The binder covers a patch of strands and loops on an intracellular proteinase inhibitor BsuPI domain-containing protein from Paenibacillaceae. Much of this surface lies near the C-terminus of the chain shown, where acidic side chains sit among hydrophobic ones. The binder is a 120-residue nanobody that meets it with its framework and all three complementarity-determining regions (CDRs). Every structure and binding outcome here is computed, with no affinity measurement behind it.

Target sequence: MKYAFILILVFTVACTQTNRVPKEEDFVVTVKAVDESLKSNEGIEIVAGLVNKSKNNIKILHGSPLIHVQIYDEQNKPLISIFAIDQIGIYHNIQPDEFYNADIKSFNGGKRMIKVEKPGKYTLVATASFSIELSGKERKDFKVLSEPVEIIVE

Starting nanobody: EVQLVESGGGLVQAGGSLRLSCAASGFTFSSGQMTWYRQAPGKEREWVAAILSGGLTFYADSVKGRFTISRDNSKNTVYLQMNSLKPEDTAVYYCNVRLKRGSSYIRSYWGQGTQVTVSS

Co-folded model of the target and the binder:
Amino acid sequence: MKYAFILILVFTVACTQTNRVPKEEDFVVTVKAVDESLKSNEGIEIVAGLVNKSKNNIKILHGSPLIHVQIYDEQNKPLISIFAIDQIGIYHNIQPDEFYNADIKSFNGGKRMIKVEKPGKYTLVATASFSIELSGKERKDFKVLSEPVEIIVE
Amino acid sequence: EVQLVESGGGLVQAGGSLRLSCAASGFTFSSGQMTWYRQAPGKEREWVAAILSGGLTFYADSVKGRFTISRDNSKNTVYLQMNSLKPEDTAVYYCNVRLKRGSSYIRSYWGQGTQVTVSS
Repeated sequence: MKYAFILILVFTVACTQTNRVPKEEDFVVTVKAVDESLKSNEGIEIVAGLVNKSKNNIKILHGSPLIHVQIYDEQNKPLISIFAIDQIGIYHNIQPDEFYNADIKSFNGGKRMIKVEKPGKYTLVATASFSIELSGKERKDFKVLSEPVEIIVE
Repeated sequence: EVQLVESGGGLVQAGGSLRLSCAASGFTFSSGQMTWYRQAPGKEREWVAAILSGGLTFYADSVKGRFTISRDNSKNTVYLQMNSLKPEDTAVYYCNVRLKRGSSYIRSYWGQGTQVTVSS
């Protein structure tokens, strides 16, 4: 009875009541530079995270990194963004309005750092990649972009 | 003075198309990042599509493959071609420009918005 009720409730929450299948618009990805003064050839700290804008807890599955940050120069050329291949298997229950920054544990020093060689205007675009398990072992994959964010490096 | 004026909104049936325009003045048109935002009743304003000064484009996931942003520098105008419209696309659509002001200051400028209504 108690176990069956819990199982039914979880299944119902995922599938039948206020638990419609999540959509990309239920999520927001944000990215920003932390420091007020950004200088070329120095480390620039970037904070990026995933926000659940729905009214429901959503269980997500993602690898490492959850979020990739791409940088473009003023000519819209991408700067090199080499990263380790994802390892799958991280589950997280992202609560309404929670700012989830899973990747901080994956970086040395606990910070996402970038460096650019030249002064100028740059654009940051963050992408979160994750999945939601549906009933019947099916999954829905998500790839959610942040709006482009400009920064000025001196 | 920076000015942005949106036009082209209206009522359209689901599956239809609209083309929005944003006429810009008061700045070097090719130097700004232009972004379309939308706001549905009771919801936060959300970005839809952006075109960078160098022409690279980005789309929110909810519109990717259906909407196309473009610019015409000879007319100082940014466009949003909206195809395969859904009732969920119903919103006021706003044009935005981000401009460098000074050595480290970026300022955002907004138009008045144009209403798009998609009926089932």

Residues are numbered sequentially along each chain, without an antibody numbering scheme. Each design is made from the best design so far, initially the starting nanobody, and compared with it.

The first design carries p.Phe58Leu in CDR2, where the phenylalanine rests against target Tyr72, Val125 and Pro148. It comes out behind in the prediction. Leucine reaches only target Leu145, and binder Asp61 loses contact with target Val144. A broad aromatic ring probably spans this hydrophobic patch better than a smaller, branched side chain.

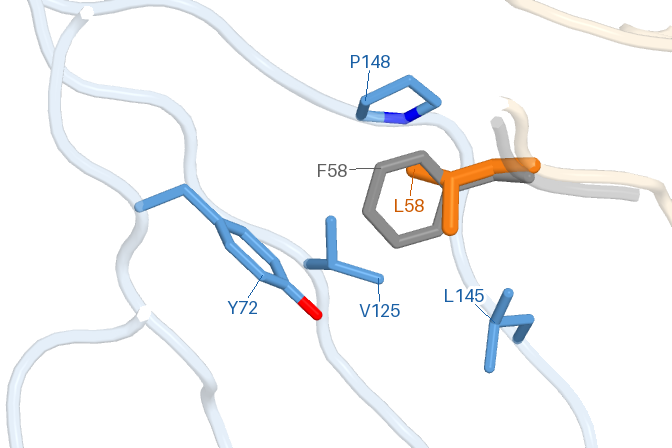
Binder p.Phe58Leu is shown with target Tyr72, Val125, Leu145 and Pro148, with the old side chain gray, the new one orange and target residues blue. In every panel, a dashed line is a polar contact in that particular model; the description keeps to bonds found in a majority of the models.

In CDR1, p.Gln33Asn shortens a side chain that lies against target Glu150. Predicted affinity decreases. Asparagine forms a hydrogen bond to target Glu147 instead, while binder Arg98 loses its salt bridge to that glutamate and binder Asp61 loses its contacts with target Val144 and the Leu145 backbone. The new bond seems to cost more than it contributes.

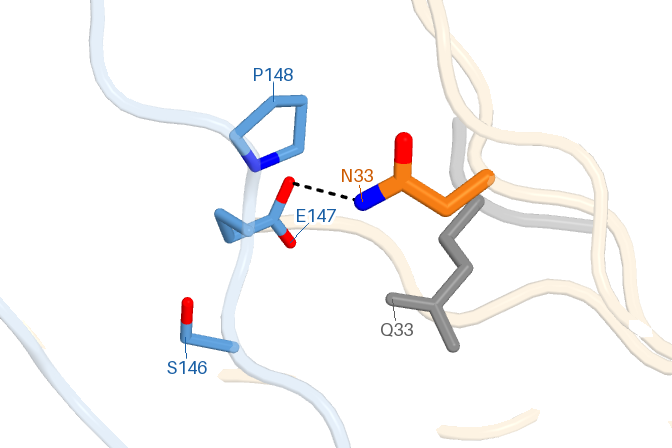
Binder p.Gln33Asn is shown near target Ser146, Glu147 and Pro148, with the old binder laid onto the new pose.

The mutation p.Gln33Lys replaces the same glutamine, next to target Glu150, with a positively charged residue. This design is a far poorer predicted binder, and no reliable binding arrangement emerges. Although the nearby glutamates might seem to invite lysine, partly burying its charge could cost more than any pairing repays.

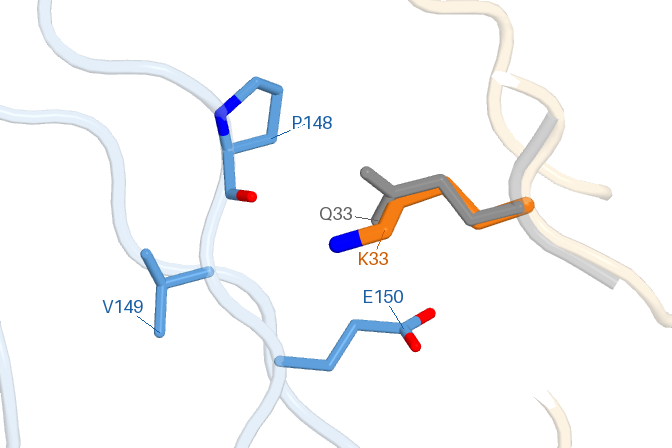
Binder p.Gln33Lys is shown near target Pro148, Val149 and Glu150, with the variant laid onto the earlier design's pose.

Binder Ala50, in CDR2, sits against target Pro148, and p.Ala50Val enlarges it. The mutation is computed to be unfavorable. Valine touches the same proline and gains no other partner, so the contacts offer little explanation, though the space may simply suit a methyl group better.

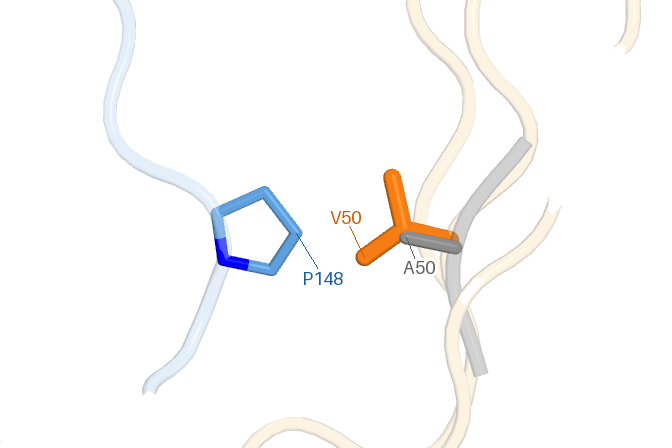
Binder p.Ala50Val is shown with target Pro148.

With p.Leu56Tyr, an aromatic ring replaces the CDR2 leucine that contacts target Tyr72 and Asn76. Predicted affinity decreases sharply, and the complex cannot be modelled with confidence. The longer, more rigid tyrosine may not fit where leucine does.

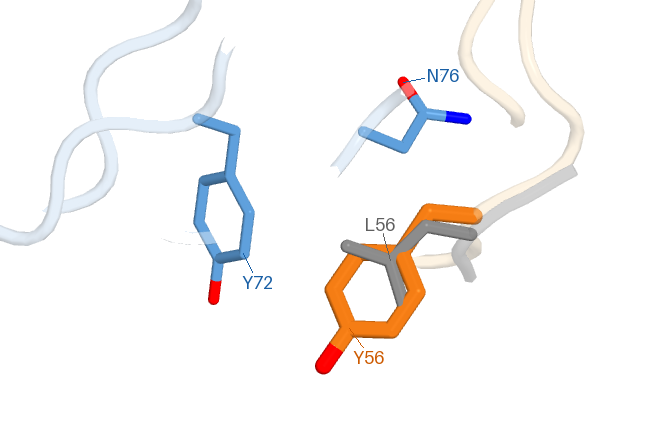
Binder p.Leu56Tyr is shown with target Tyr72 and Asn76.

In CDR3, p.Tyr105Ala removes a ring that only grazes target Ile152. The design comes out far behind in the prediction, with no dependable placement on the target. So faint a contact does not explain the loss; a sizeable side chain here may help support the loop's shape.

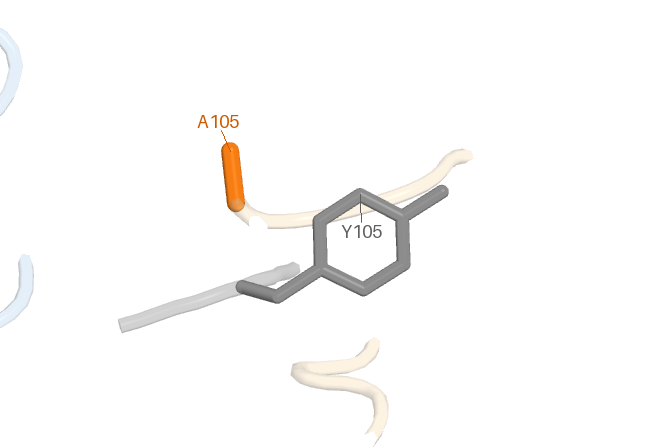
Binder p.Tyr105Ala is shown with no target residue close enough to be drawn.

The mutation p.Gln33Met exchanges the amide beside target Glu150 for a thioether. The result is a better predicted binder and becomes the best design so far. Methionine keeps the Glu150 contact and adds target Pro148; binder Phe58 also gains target Leu145, while binder Asp61 loses target Val144. A long, flexible, nonpolar side chain plausibly covers the proline ring and the glutamate's carbon atoms, with more reach than asparagine and without lysine's charge.

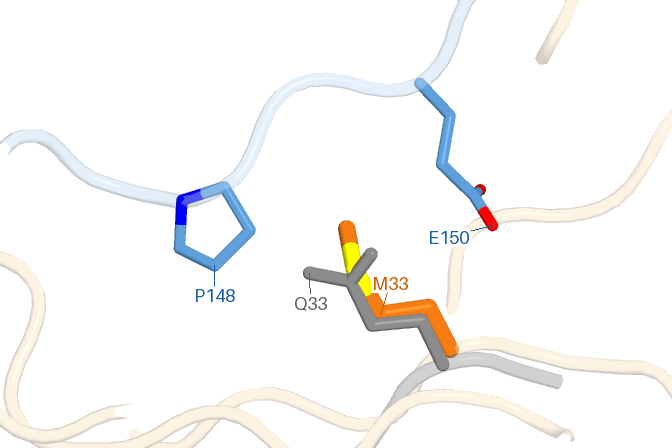
Binder p.Gln33Met is shown with target Pro148 and Glu150.

On this Met33 background, p.Gly54Asp/p.Arg98Glu alters a CDR2 glycine whose backbone hydrogen-bonds to target Asn76 and a CDR3 arginine that forms a salt bridge with target Glu147. The pair is computed to be strongly unfavorable, and the binder's position becomes uncertain. Glu98 would probably repel Glu147, and Asp54 could strain a turn suited to glycine, but their effects cannot be separated.

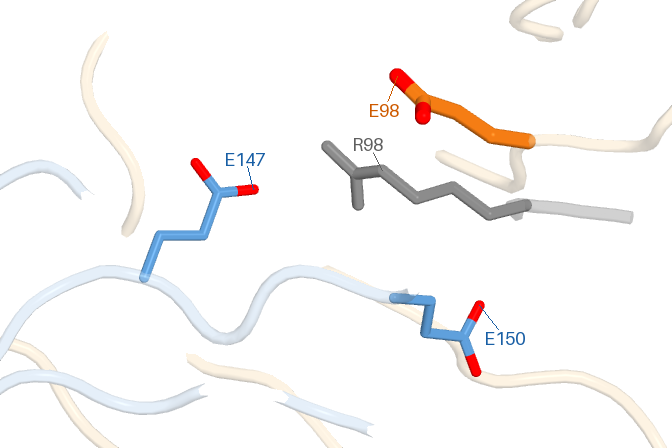
Binder p.Arg98Glu is shown near target Glu147 and Glu150, with the variant laid onto the earlier design's pose.

Next, p.Leu56Gln puts a polar side chain in place of the leucine, which now both touches target Tyr72 and Asn76 and makes a backbone hydrogen bond to Asn76. There is a large decrease in predicted affinity. Glutamine keeps only the side-by-side contact with Asn76. Also lost are the backbone hydrogen bond from binder Gly55 to Asn76 and the salt bridge from binder Glu44 to target Lys53. Taken with the tyrosine result, this suggests that both leucine's shape and its hydrophobicity help seat CDR2.

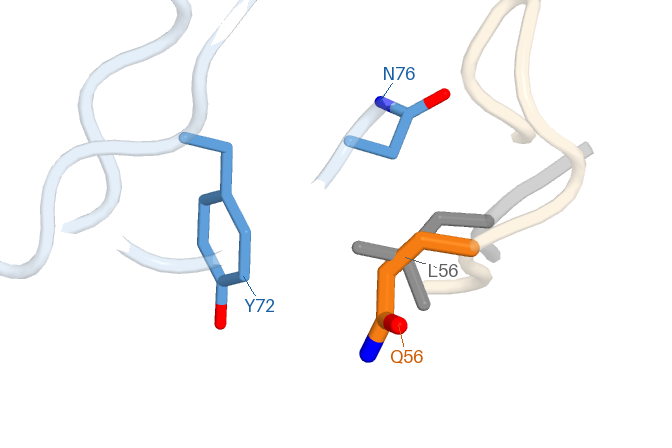
Binder p.Leu56Gln is shown with target Tyr72 and Asn76.

The mutation p.Tyr105Met revisits the tyrosine that brushes target Ile152. Predicted affinity increases, and Met105 joins Met33 in the best design so far. Methionine touches Ile152 just as lightly, so the contacts do not account for the gain. It may retain loop-supporting bulk that alanine lacks while fitting more easily than tyrosine.

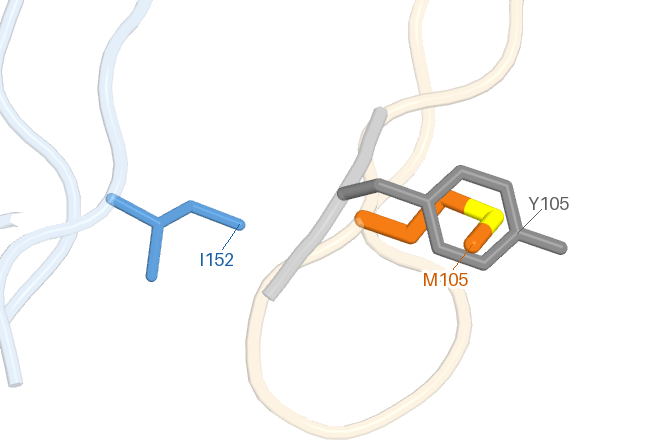
Binder p.Tyr105Met is shown with target Ile152.

Two aspartates enter with p.Leu52Asp/p.Ser103Asp. The CDR2 leucine lies against target Asn76 and Thr123, whereas the CDR3 serine has only marginal contact with target Ile152 and Glu154. This design is a much poorer predicted binder and yields no trustworthy model of the complex. Lost hydrophobic packing and added negative charge near an acidic surface are both plausible causes, and neither mutation can be singled out.

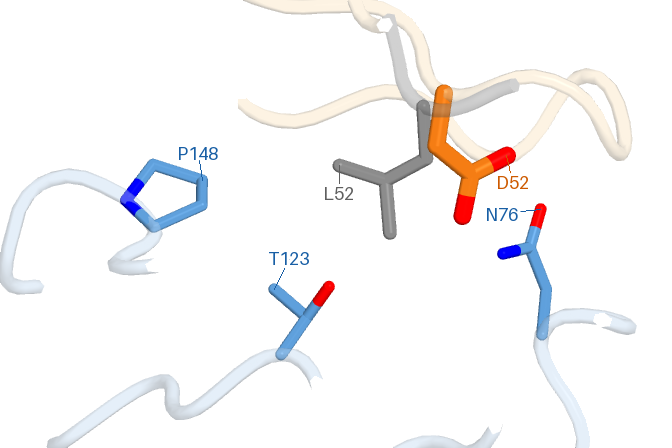
Binder p.Leu52Asp is shown near target Asn76, Thr123 and Pro148, with the variant laid onto the earlier design's pose.

In CDR1, p.Ser31Pro changes a residue whose backbone hydrogen-bonds to target Lys121. The design comes out behind in the prediction. Proline makes no persistent target contact, and binder Ile106 loses a contact it has by now acquired with target Ile151. The proline ring restricts the backbone and may pull the loop out of hydrogen-bonding position.

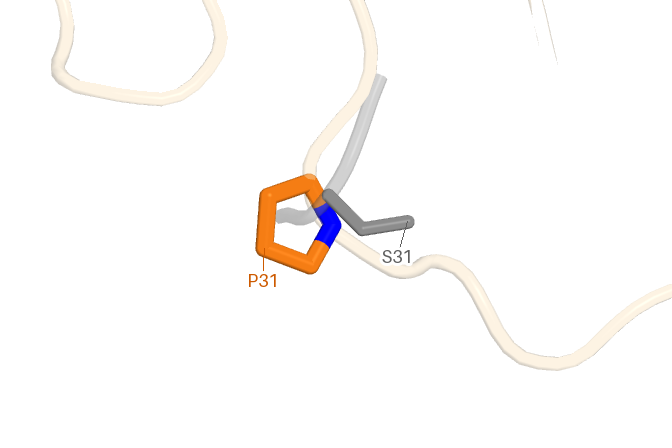
Binder p.Ser31Pro is shown with no target residue close enough to be drawn.

The CDR3 pair p.Arg98Lys/p.Arg107Lys conserves charge at both positions. Arg98 forms the salt bridge with target Glu147, while Arg107 has no lasting contact with the target. The combination is computed to be favorable, and both lysines are carried forward in the best design so far. Lys98 keeps the bridge and Lys107 still has no steady partner, so the contacts neither explain the gain nor show which mutation supplies it.

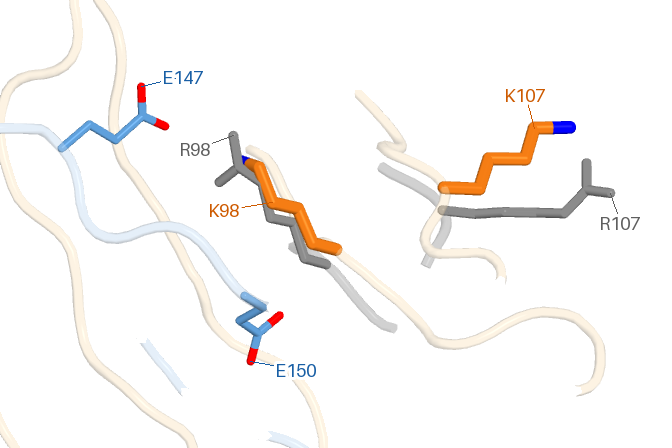
Binder p.Arg98Lys/p.Arg107Lys is shown with target Glu147 and Glu150.

The mutation p.Ser103Asn enlarges the serine that skims target Ile152 and Glu154. Predicted affinity is essentially unchanged, and the serine is retained. Asparagine makes the same glancing contacts, as might be expected of a peripheral position that accepts either small, neutral, polar residue.

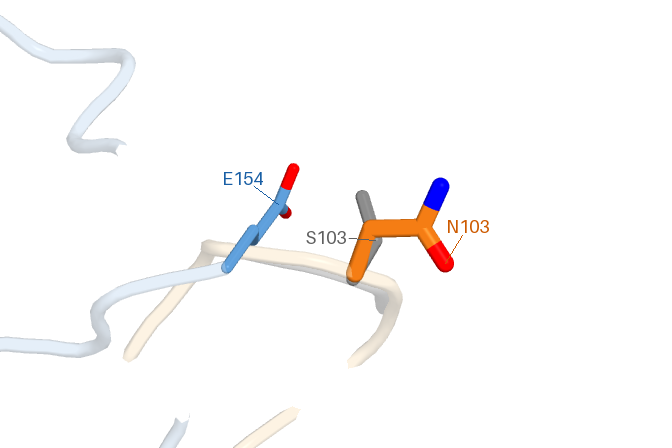
Binder p.Ser103Asn is shown with target Glu154.

With p.Met33Ile, a β-branched side chain replaces the methionine lying across target Pro148 and Glu150. The design is a poorer predicted binder. Isoleucine touches both residues, but binder Phe58 loses target Leu145. Hydrophobicity alone therefore seems insufficient, and methionine's length and flexibility may let neighboring residues settle more closely.

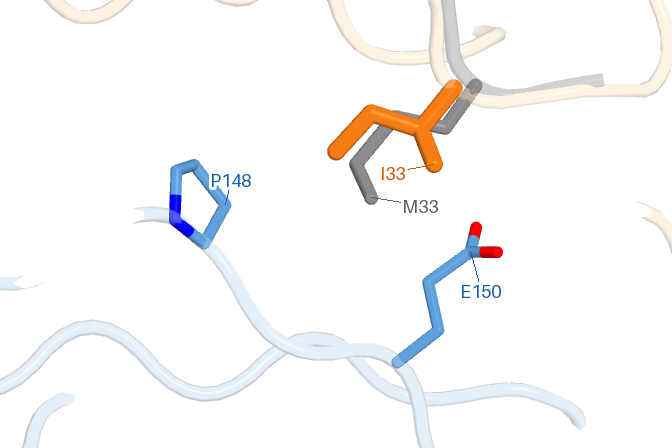
Binder p.Met33Ile is shown with target Pro148 and Glu150.

In CDR2, p.Ser53Asn replaces a serine in light contact with target Glu74 and Asn76. The design comes out about level in the prediction, so the serine stays. Asparagine keeps those contacts and just reaches target Lys121, apparently too loosely to matter.

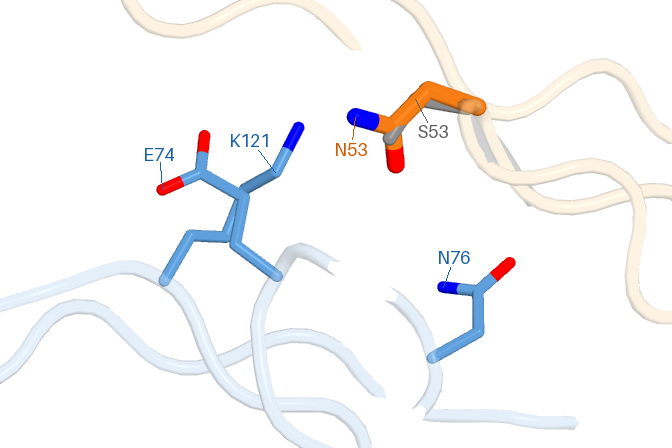
Binder p.Ser53Asn is shown with target Glu74, Asn76 and Lys121.

The best design overall carries p.Gln33Met/p.Arg98Lys/p.Tyr105Met/p.Arg107Lys. It is a far better predicted binder than the starting nanobody, and its interface is modelled with confidence.

Final nanobody: EVQLVESGGGLVQAGGSLRLSCAASGFTFSSGMMTWYRQAPGKEREWVAAILSGGLTFYADSVKGRFTISRDNSKNTVYLQMNSLKPEDTAVYYCNVKLKRGSSMIKSYWGQGTQVTVSS

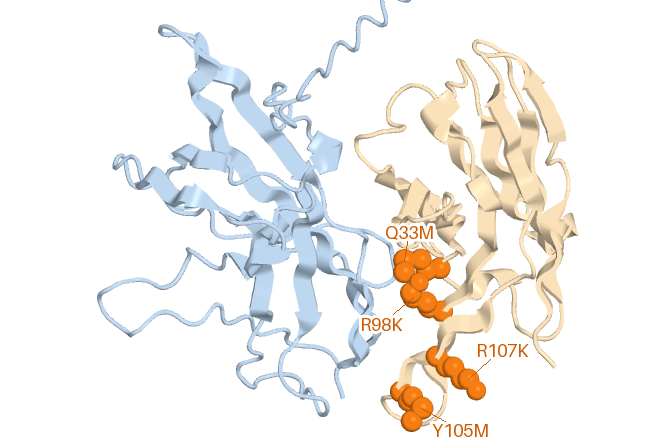
The whole final complex is shown with the target pale blue, the binder pale orange and the side chains that differ from the start as orange spheres.

For this target, the predictions favor a close hydrophobic fit around its Pro148, supplied by a flexible methionine at binder position 33, a small alanine at 50 and an aromatic ring at 58 that also covers target Tyr72, Val125 and Leu145. They favor leucine at binder position 56, against target Tyr72 and Asn76, and a CDR1 backbone able to bond to target Lys121. The best design also keeps binder Leu52, Gly54 and Gly55 around target Asn76 and a positive charge at 98 facing target Glu147. Binder Tyr37, Glu44, Trp47, Asp61, Lys100 and Ile106 add contacts throughout much of the interface, although their importance is untested.

Away from the main contacts, methionine is preferred at binder position 105, while 53 and 103 accept serine or asparagine. The predictions argue against asparagine, lysine or isoleucine at 33, valine at 50, tyrosine or glutamine at 56, leucine at 58, proline at 31 and alanine at 105. They also discourage adding acidic residues that face this glutamate-rich surface, though that evidence comes only from paired mutations.